Student: The target is a DUF861 domain-containing protein from Pseudomonadota, possibly just one domain: MAIENLKGAAAIPSDALEDRGTVDIPLSDPPCTLRGLTKAIVGRDDVQTGVWECSPGRFRRNNPHGEFMHFLSGECTFTSDEGEVLNIQGGDTLFFSPNTEGVWDVHTTVRKVYVLV

The starting nanobody is: QVQLVESGGGLVQTGDSLRLSCAASGRTDRIYTMGWFRQAPGKERELVAAIIVSTGKTYYADFAKGRFTISRDNAKNMLYLRMSSLKPEDTAVYYCAAHVLLNGLDYYSTTRYWGQGTQVTVSS

Predicted starting complex, target first:
């Protein structure tokens, strides 16, 4: 039995997060850059957790798994391919069902904690 | 590891068509997204088109819409870019790219592989 602790996730300096390159389907120039860290859960290979940070810009993303997201900071807008518009800021929590698709428009650098299920 | 090898570039004239190919090998079962990027002299590398492997859904840069078609042969691990109505502005090195999952399902933990590029030159 193990506990994974993401202590002070909002306070981790940006340069202490791993460089994860740029978004895979950029819609703006320069493309959004990504930083993060991953926390695996012992005994649950079907679950992934971590911290994700994204610089301003626009990109498309398909979220193939169910996903819990809690935004720690920043502001962004998500527009689903079905037309639903979410305006998101630090403190907001989202639950995406599998295969949610759409466009992210990041206005100020965002950071979130996430769980993929 | 994933290896990407582009082919099909060359010198063509304005209005011609050309098909680029990218052969993917290695641990291709973890590829999440594939795409074509291009880089003209003195410019930054820019997205041309992308495909989500699991759904087959495609995306295009504005300059490519209506002229270029991305497609993938899953059985052969081949990615294609069919380019039509080519213009001198399309002159660039074209790169195949793949985003590959490091941890099975965590698409926030990926790495990107590039091919070596194939030159496309469109004369007026």
């Amino acid at each position: 039995m193990a506990i994974e602790n993401l202590k002070g996730a909002a306070a981790i300096p940006s340069d202490a997060l791993e460089d994860r390159g740029t978004v895979d389907i950029p819609l703006s120039d320069p493309p959004c850059t990504l930083r993060g860290l991953t926390k695996a859960i012992v005994g649950r290979d079907d679950v992934q957790t971590g911290v994700w940070e994204c610089s301003p810009g626009r990109f498309r993303r398909n979220n193939p798994h169910g996903e819990f997201m809690h935004f720690l900071s920043g502001e962004c807008t998500f527009t689903s391919d079905e037309g639903e518009v979410l305006n998101i800021q630090g403190g907001d929590t989202l639950f995406f069902s599998p295969n949610t698709e759409g466009v992210w428009d990041v206005h100020t650098t965002v950071r979130k904690v996430y769980v993929l299920v | 590891q994933v290896q990407l090898v582009e082919s099909g570039g060359g010198l063509v004239q304005t209005g011609d068509s050309l098909r680029l190919s990218c052969a993917a090998s290695g641990r291709t079962d973890r590829i999440y997204t594939m795409g074509w990027f291009r880089q003209a002299p003195g410019k930054e590398r820019e997205l041309v088109a992308a495909i989500i492997v699991s759904t087959g859904k495609t995306y295009y840069a504005d300059f490519a819409k209506g002229r270029f078609t991305i497609s993938r042969d899953n059985a052969k691990n081949m990615l294609y870019l069919r380019m039509s109505s080519l213009k001198p502005e399309d002159t660039a090195v074209y790169y195949c790219a793949a985003h590959v999952l490091l941890n099975g399902l965590d698409y926030y933990s990926t790495t990107r592989y590039w091919g070596q590029g194939t030159q496309v030159t469109v004369s007026s």

With each chain numbered sequentially, how does it sit?

Tutor: All the structures and binding effects here are predicted rather than measured. Binder CDR3 residues Leu105 to Tyr108 lie across target strands bearing Gln48, Glu67, Tyr114 and Leu116. Binder Thr33, Leu47 and Ala50 meet the target loop around Ile25, while binder Lys57 pairs with target Asp81 and Glu101.

Student: Binder Asp106 hydrogen-bonds to target Thr38 and Tyr114. What does p.Asp106His do?

Tutor: Predicted affinity decreases. No reliable pose emerges, so I can only infer that the small carboxylate suits these hydroxyls better than a ring does.

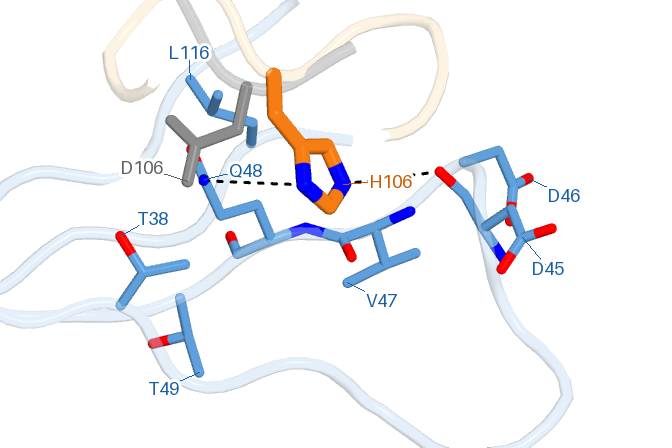
Mutation p.Asp106His, old side chain gray and new orange, with target residues including Thr38, Gln48 and Leu116 in blue. Only one of the repeated predictions is pictured each time, with dashes for its possible hydrogen bonds; the text counts only contacts that most of the models share.

Student: What about combining p.Asp106Ser, p.Tyr107Asp and p.Ser109Ile? Beside Asp106, binder Tyr107 bonds to target Asn63 and Glu67, and Ser109 grazes target Arg20 and Thr38.

Tutor: This variant underperforms badly in silico. Its placement is too uncertain to read contacts from, and no single mutation can take the blame.

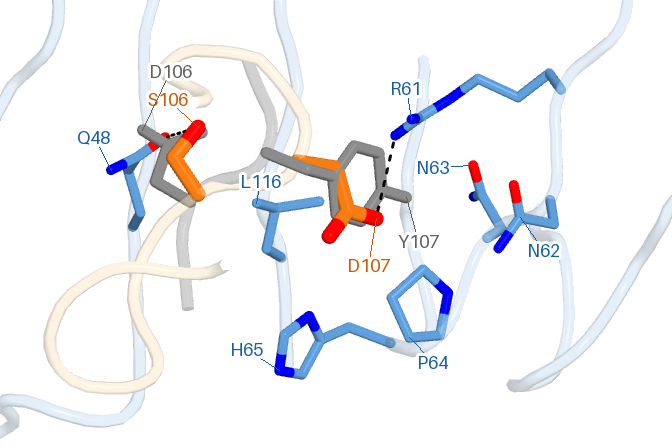
Mutations p.Tyr107Asp and p.Asp106Ser with target Gln48, Asn63 and Leu116.

Student: Binder Asn103 brushes target Thr38 and Gln48. How does p.Asn103Asp fare?

Tutor: It is expected to be a weaker binder. The aspartate only skims target Gln48, perhaps shedding water without finding a compensating charge.

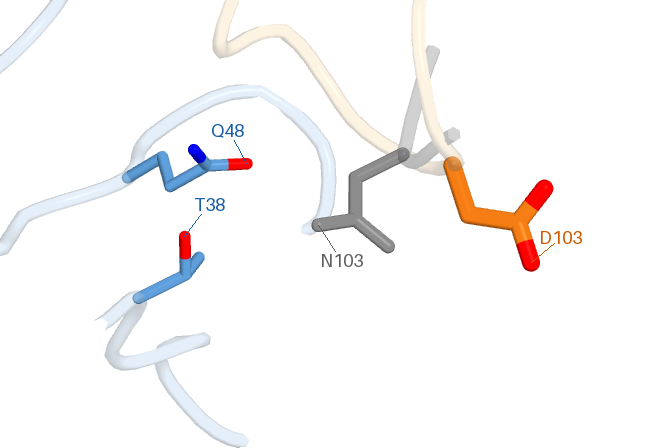
Mutation p.Asn103Asp with target Thr38 and Gln48.

Student: Binder Leu105 rests against target Asp46, Gln48, His65 and Leu116. And p.Leu105Arg?

Tutor: Predicted affinity increases, making this the incumbent, the best design so far and the base for further mutations. Arginine hydrogen-bonds to target His65 and the backbones of Asp46 and Val117. Its long reach probably satisfies polar groups that leucine cannot.

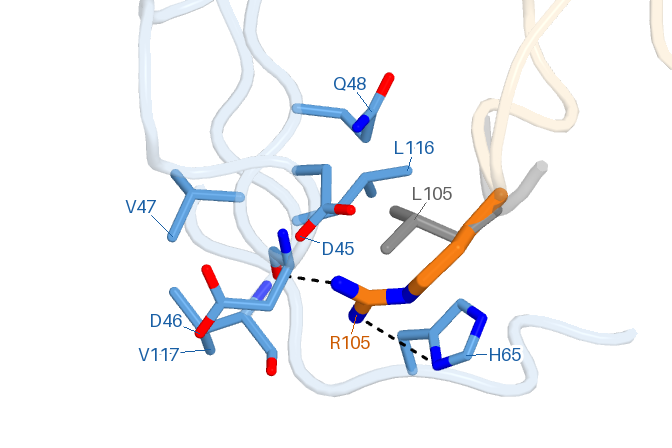
Mutation p.Leu105Arg with target Asp46, His65 and Val117.

Student: Binder Ala50 touches target Ile25. What happens with p.Ala50Pro?

Tutor: It underperforms the incumbent in silico. Proline keeps that contact, but binder Thr33 stops packing against target Asp24 and Ile25, suggesting that the constrained backbone disturbs its neighbors.

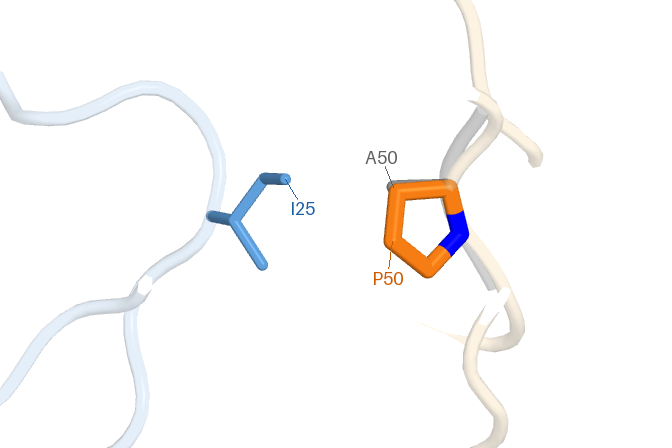
Mutation p.Ala50Pro beside target Ile25.

Student: And p.Lys57Ile, where the lysine forms salt bridges with target Asp81 and Glu101?

Tutor: A weaker binder is expected. Isoleucine hardly reaches target Glu101, and the lost charge pairing is the likely cost.

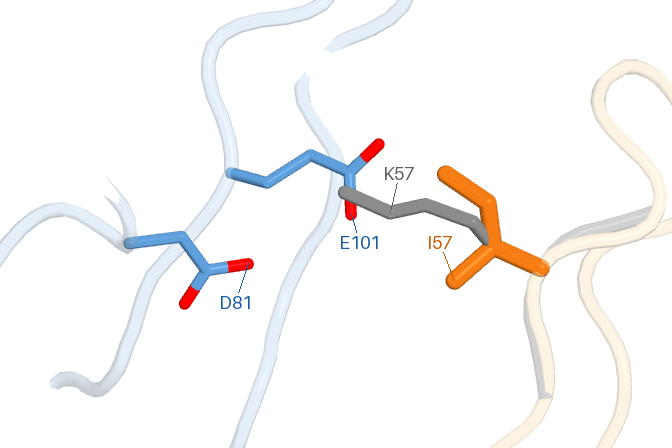
Mutation p.Lys57Ile with target Asp81 and Glu101.

Student: Binder Arg105 bonds to target Asp46, His65 and Val117. What does p.Arg105Asn do?

Tutor: Predicted affinity decreases. Asparagine merely leans on target His65, apparently too short for the backbone bonds.

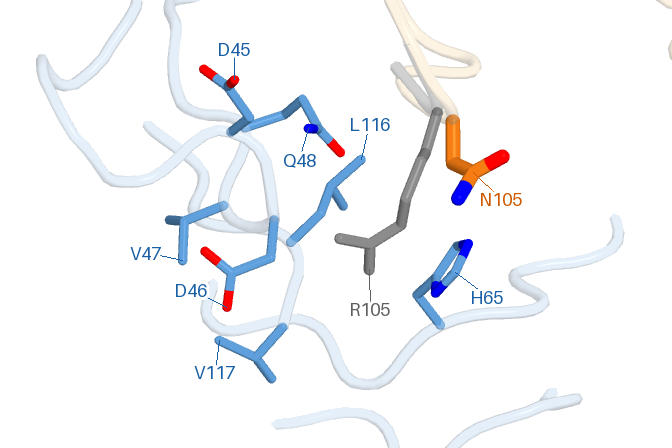
Mutation p.Arg105Asn with target Asp46, His65 and Val117.

Student: Binder Thr55 lightly touches target Asn62 and Asn99. How about p.Thr55Trp?

Tutor: In silico, it underperforms. Tryptophan packs against both and against target Glu101, but binder Tyr32 loses target Pro64. The added bulk may shift the neighboring loop.

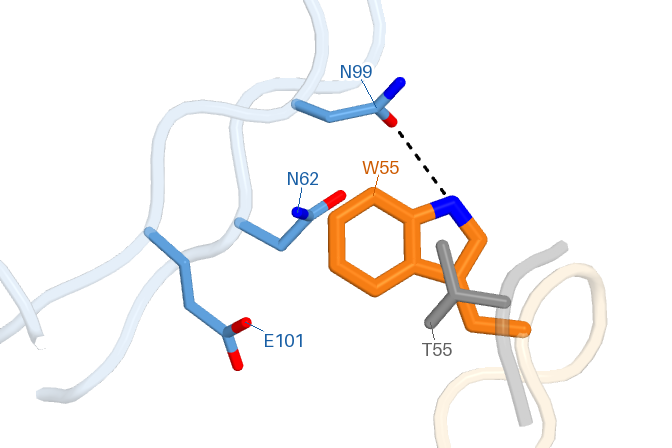
Mutation p.Thr55Trp with target Asn62, Asn99 and Glu101.

Student: Binder Ser109 just reaches target Arg20 and Thr38. What comes of p.Ser109Thr?

Tutor: Predicted affinity is about level, so the incumbent stays. Threonine hydrogen-bonds to both, but these bonds may only replace ones to water.

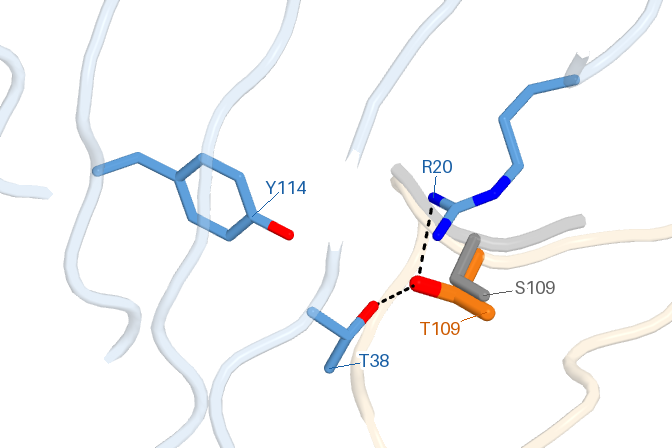
Mutation p.Ser109Thr with target Arg20, Thr38 and Tyr114.

Student: Binder Tyr108 lies against target Trp52, Tyr114 and Leu116, bonding to Asn63, Glu67 and Lys112. And p.Tyr108Arg?

Tutor: Predicted affinity decreases sharply. Arginine forms a salt bridge with target Glu67 but sits near the positive Lys112. Repulsion and the missing ring probably outweigh the gain.

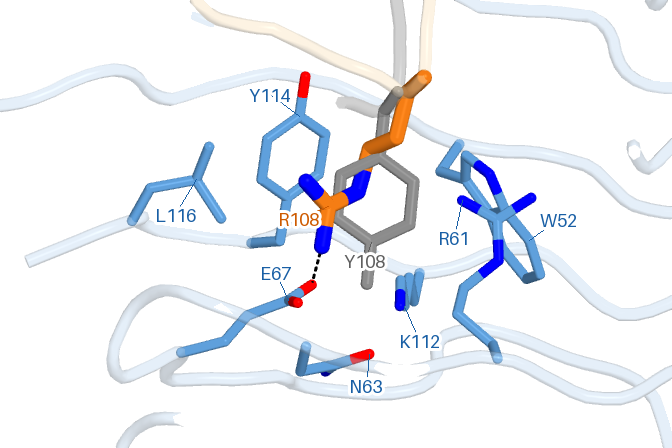
Mutation p.Tyr108Arg with target Trp52, Glu67 and Lys112.

Student: What about p.Ile52Val, p.Tyr108His and p.Ser109Tyr together? Binder Ile52 touches target Asn62, Tyr108 occupies that same site, and Ser109 skims target Arg20 and Thr38.

Tutor: The combination outperforms in silico and becomes the incumbent. Val52 keeps target Asn62, His108 retains bonds to target Glu67 and Lys112, and Tyr109 lies against target Arg20. Ring packing on arginine could help, but no mutation is tested alone.

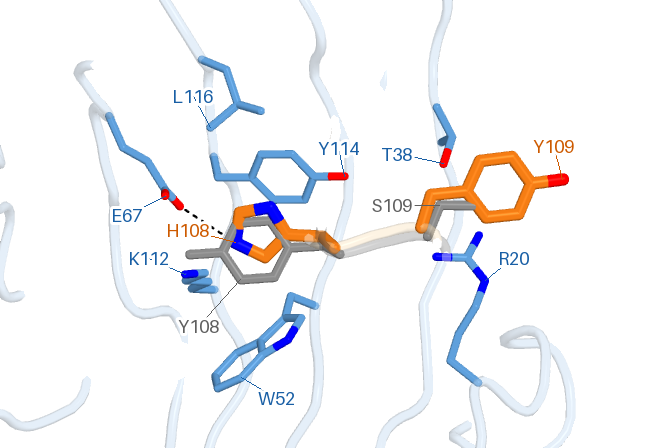
Mutations p.Tyr108His and p.Ser109Tyr with target Arg20, Glu67 and Lys112.

Student: Binder Thr33 hydrogen-bonds to target Asp24 and touches Ile25. How does p.Thr33Arg fare?

Tutor: It is expected to be a much weaker binder. A salt bridge to target Asp24 forms, yet binder Leu47 loses target Pro26, and binder Arg105 loses bonds to target Gln48 and His65. Accommodating the long side chain may displace the nanobody.

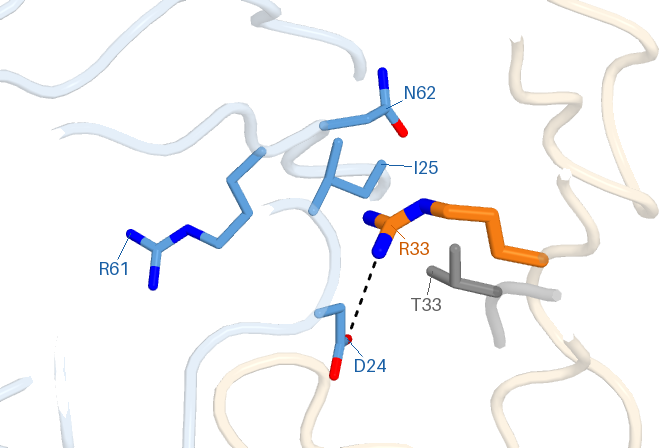
Mutation p.Thr33Arg with target Asp24 and Ile25.

Student: Binder Arg105 now bonds to target Gln48 as well as Asp46, His65 and Val117. What does p.Arg105Ser do?

Tutor: Predicted affinity decreases. Serine bonds to target Gln48 and touches His65, but presumably cannot span the gap to the target backbone.

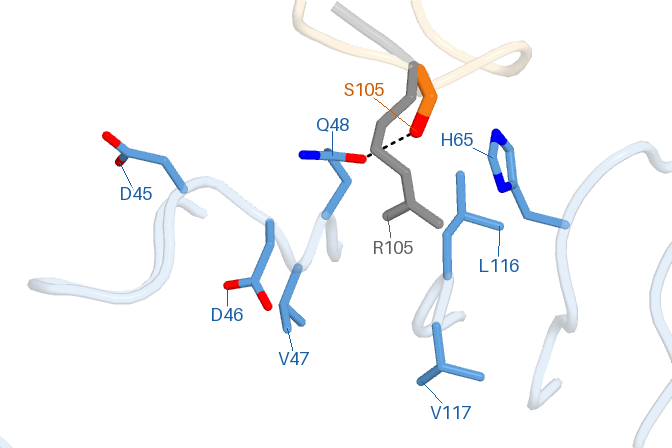
Mutation p.Arg105Ser with target Asp46, Gln48 and His65.

Student: Suppose p.Arg105Asn, p.Tyr107Pro and p.His108Tyr come together. Besides those Arg105 bonds, binder Tyr107 bonds to target Arg61, Asn63 and Glu67, and His108 to target Glu67 and Lys112.

Tutor: That variant underperforms by a wide margin in silico. Tyr108 fills its site, but Asn105 keeps only target His65, and Pro107 only target Leu116. Lost hydrogen bonds and proline's rigidity may both contribute, though their effects cannot be separated.

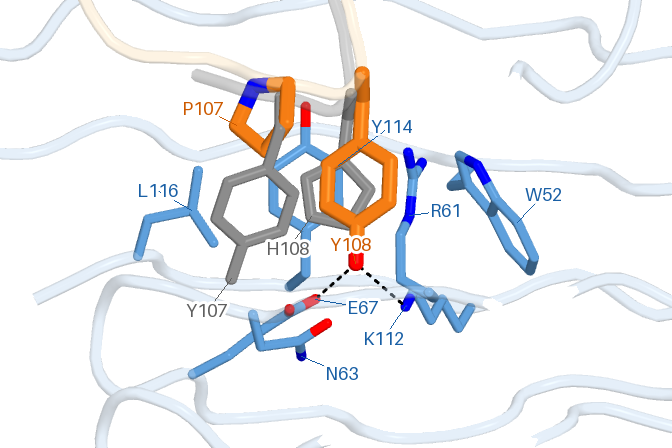
Mutations p.His108Tyr and p.Tyr107Pro with target Trp52, Glu67 and Leu116.

Student: And p.Arg105Asn alone in this incumbent, starting from the same arginine contacts?

Tutor: Again a weaker binder is expected. Asparagine bonds to target His65 but misses Asp46, Gln48 and Val117, so polarity without length seems insufficient.

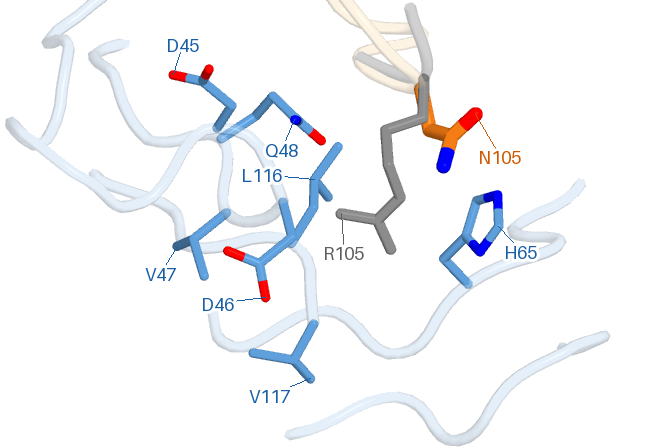
Mutation p.Arg105Asn with target Gln48, His65 and Val117.

Student: Binder Tyr107 also packs against target Pro64, His65 and Leu116. What about p.Tyr107Asp alone?

Tutor: Predicted affinity decreases. Aspartate pairs with target Arg61 and keeps Pro64, but gives up the rest. A negative charge may be unwelcome near target Glu67.

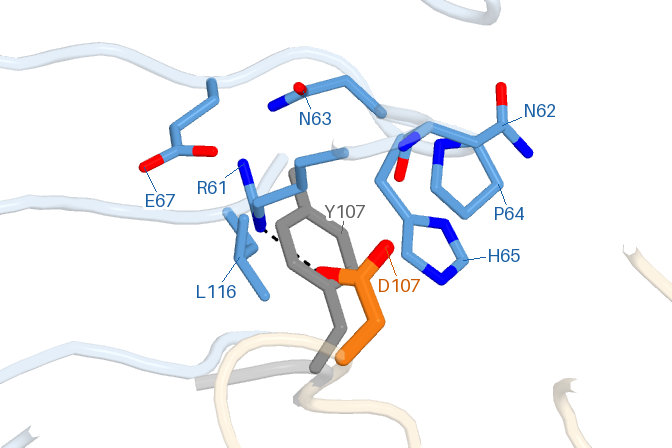
Mutation p.Tyr107Asp with target Arg61, Pro64 and Glu67.

Student: And replacing that same tyrosine through p.Tyr107Arg?

Tutor: It performs about equally in silico, and the incumbent keeps tyrosine. Arginine retains only target Pro64 and a backbone bond to target Arg61. The contacts do not explain this tolerance, though charge may matter more here than the ring.

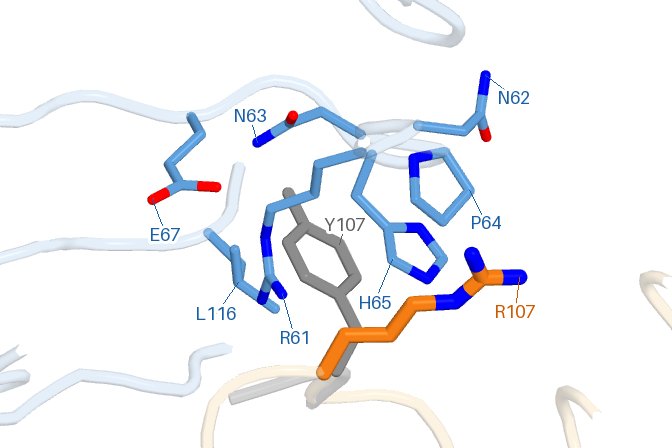
Mutation p.Tyr107Arg with target Arg61, Pro64 and Glu67.

Student: Binder Leu102 has no lasting contact with the target. What does p.Leu102His do?

Tutor: It is expected to be a stronger binder and becomes the incumbent. Histidine makes no consistent contact either, but binder Tyr107 gains a bond to the backbone of target His65, and binder His108 to target Trp52. An indirect effect on CDR3 shape is plausible but unproven.

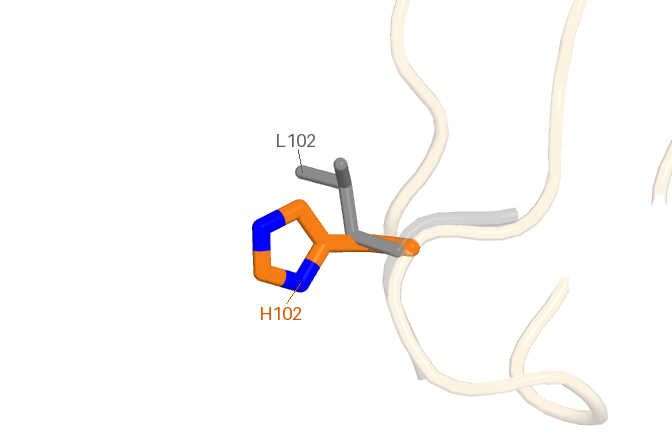
Mutation p.Leu102His, with no target residue near enough to draw.

Student: Which design comes out best overall?

Tutor: The one carrying p.Ile52Val, p.Leu102His, p.Leu105Arg, p.Tyr108His and p.Ser109Tyr. Its predicted affinity is far above the starting design's, and its interface is confidently modelled: QVQLVESGGGLVQTGDSLRLSCAASGRTDRIYTMGWFRQAPGKERELVAAIVVSTGKTYYADFAKGRFTISRDNAKNMLYLRMSSLKPEDTAVYYCAAHVLHNGRDYHYTTRYWGQGTQVTVSS

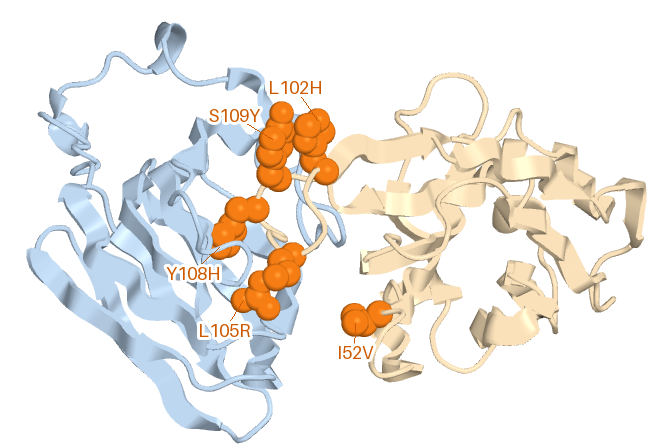
The final complex, target pale blue and binder pale orange, with changed side chains as orange spheres.

Student: So what does this target want from a binder?

Tutor: The predictions favor an interface centered on binder positions 105 to 108. They prefer a long hydrogen-bond donor, arginine, at 105, aspartate at 106, and tyrosine or arginine at 107. Position 108 suits a polar ring, histidine or tyrosine, that can bond to both target Glu67 and Lys112. Around this core, they favor histidine over leucine at binder 102, lysine at 57 facing target Asp81 and Glu101, and small residues at binder 33 and 50 beside target Asp24 and Ile25.

They disfavor short side chains at binder 105, aspartate at 103 or 107, proline at 50, tryptophan at 55, and arginine at 33 or 108. A new salt bridge alone is a poor guide, since predicted affinity can fall when the surrounding fit suffers.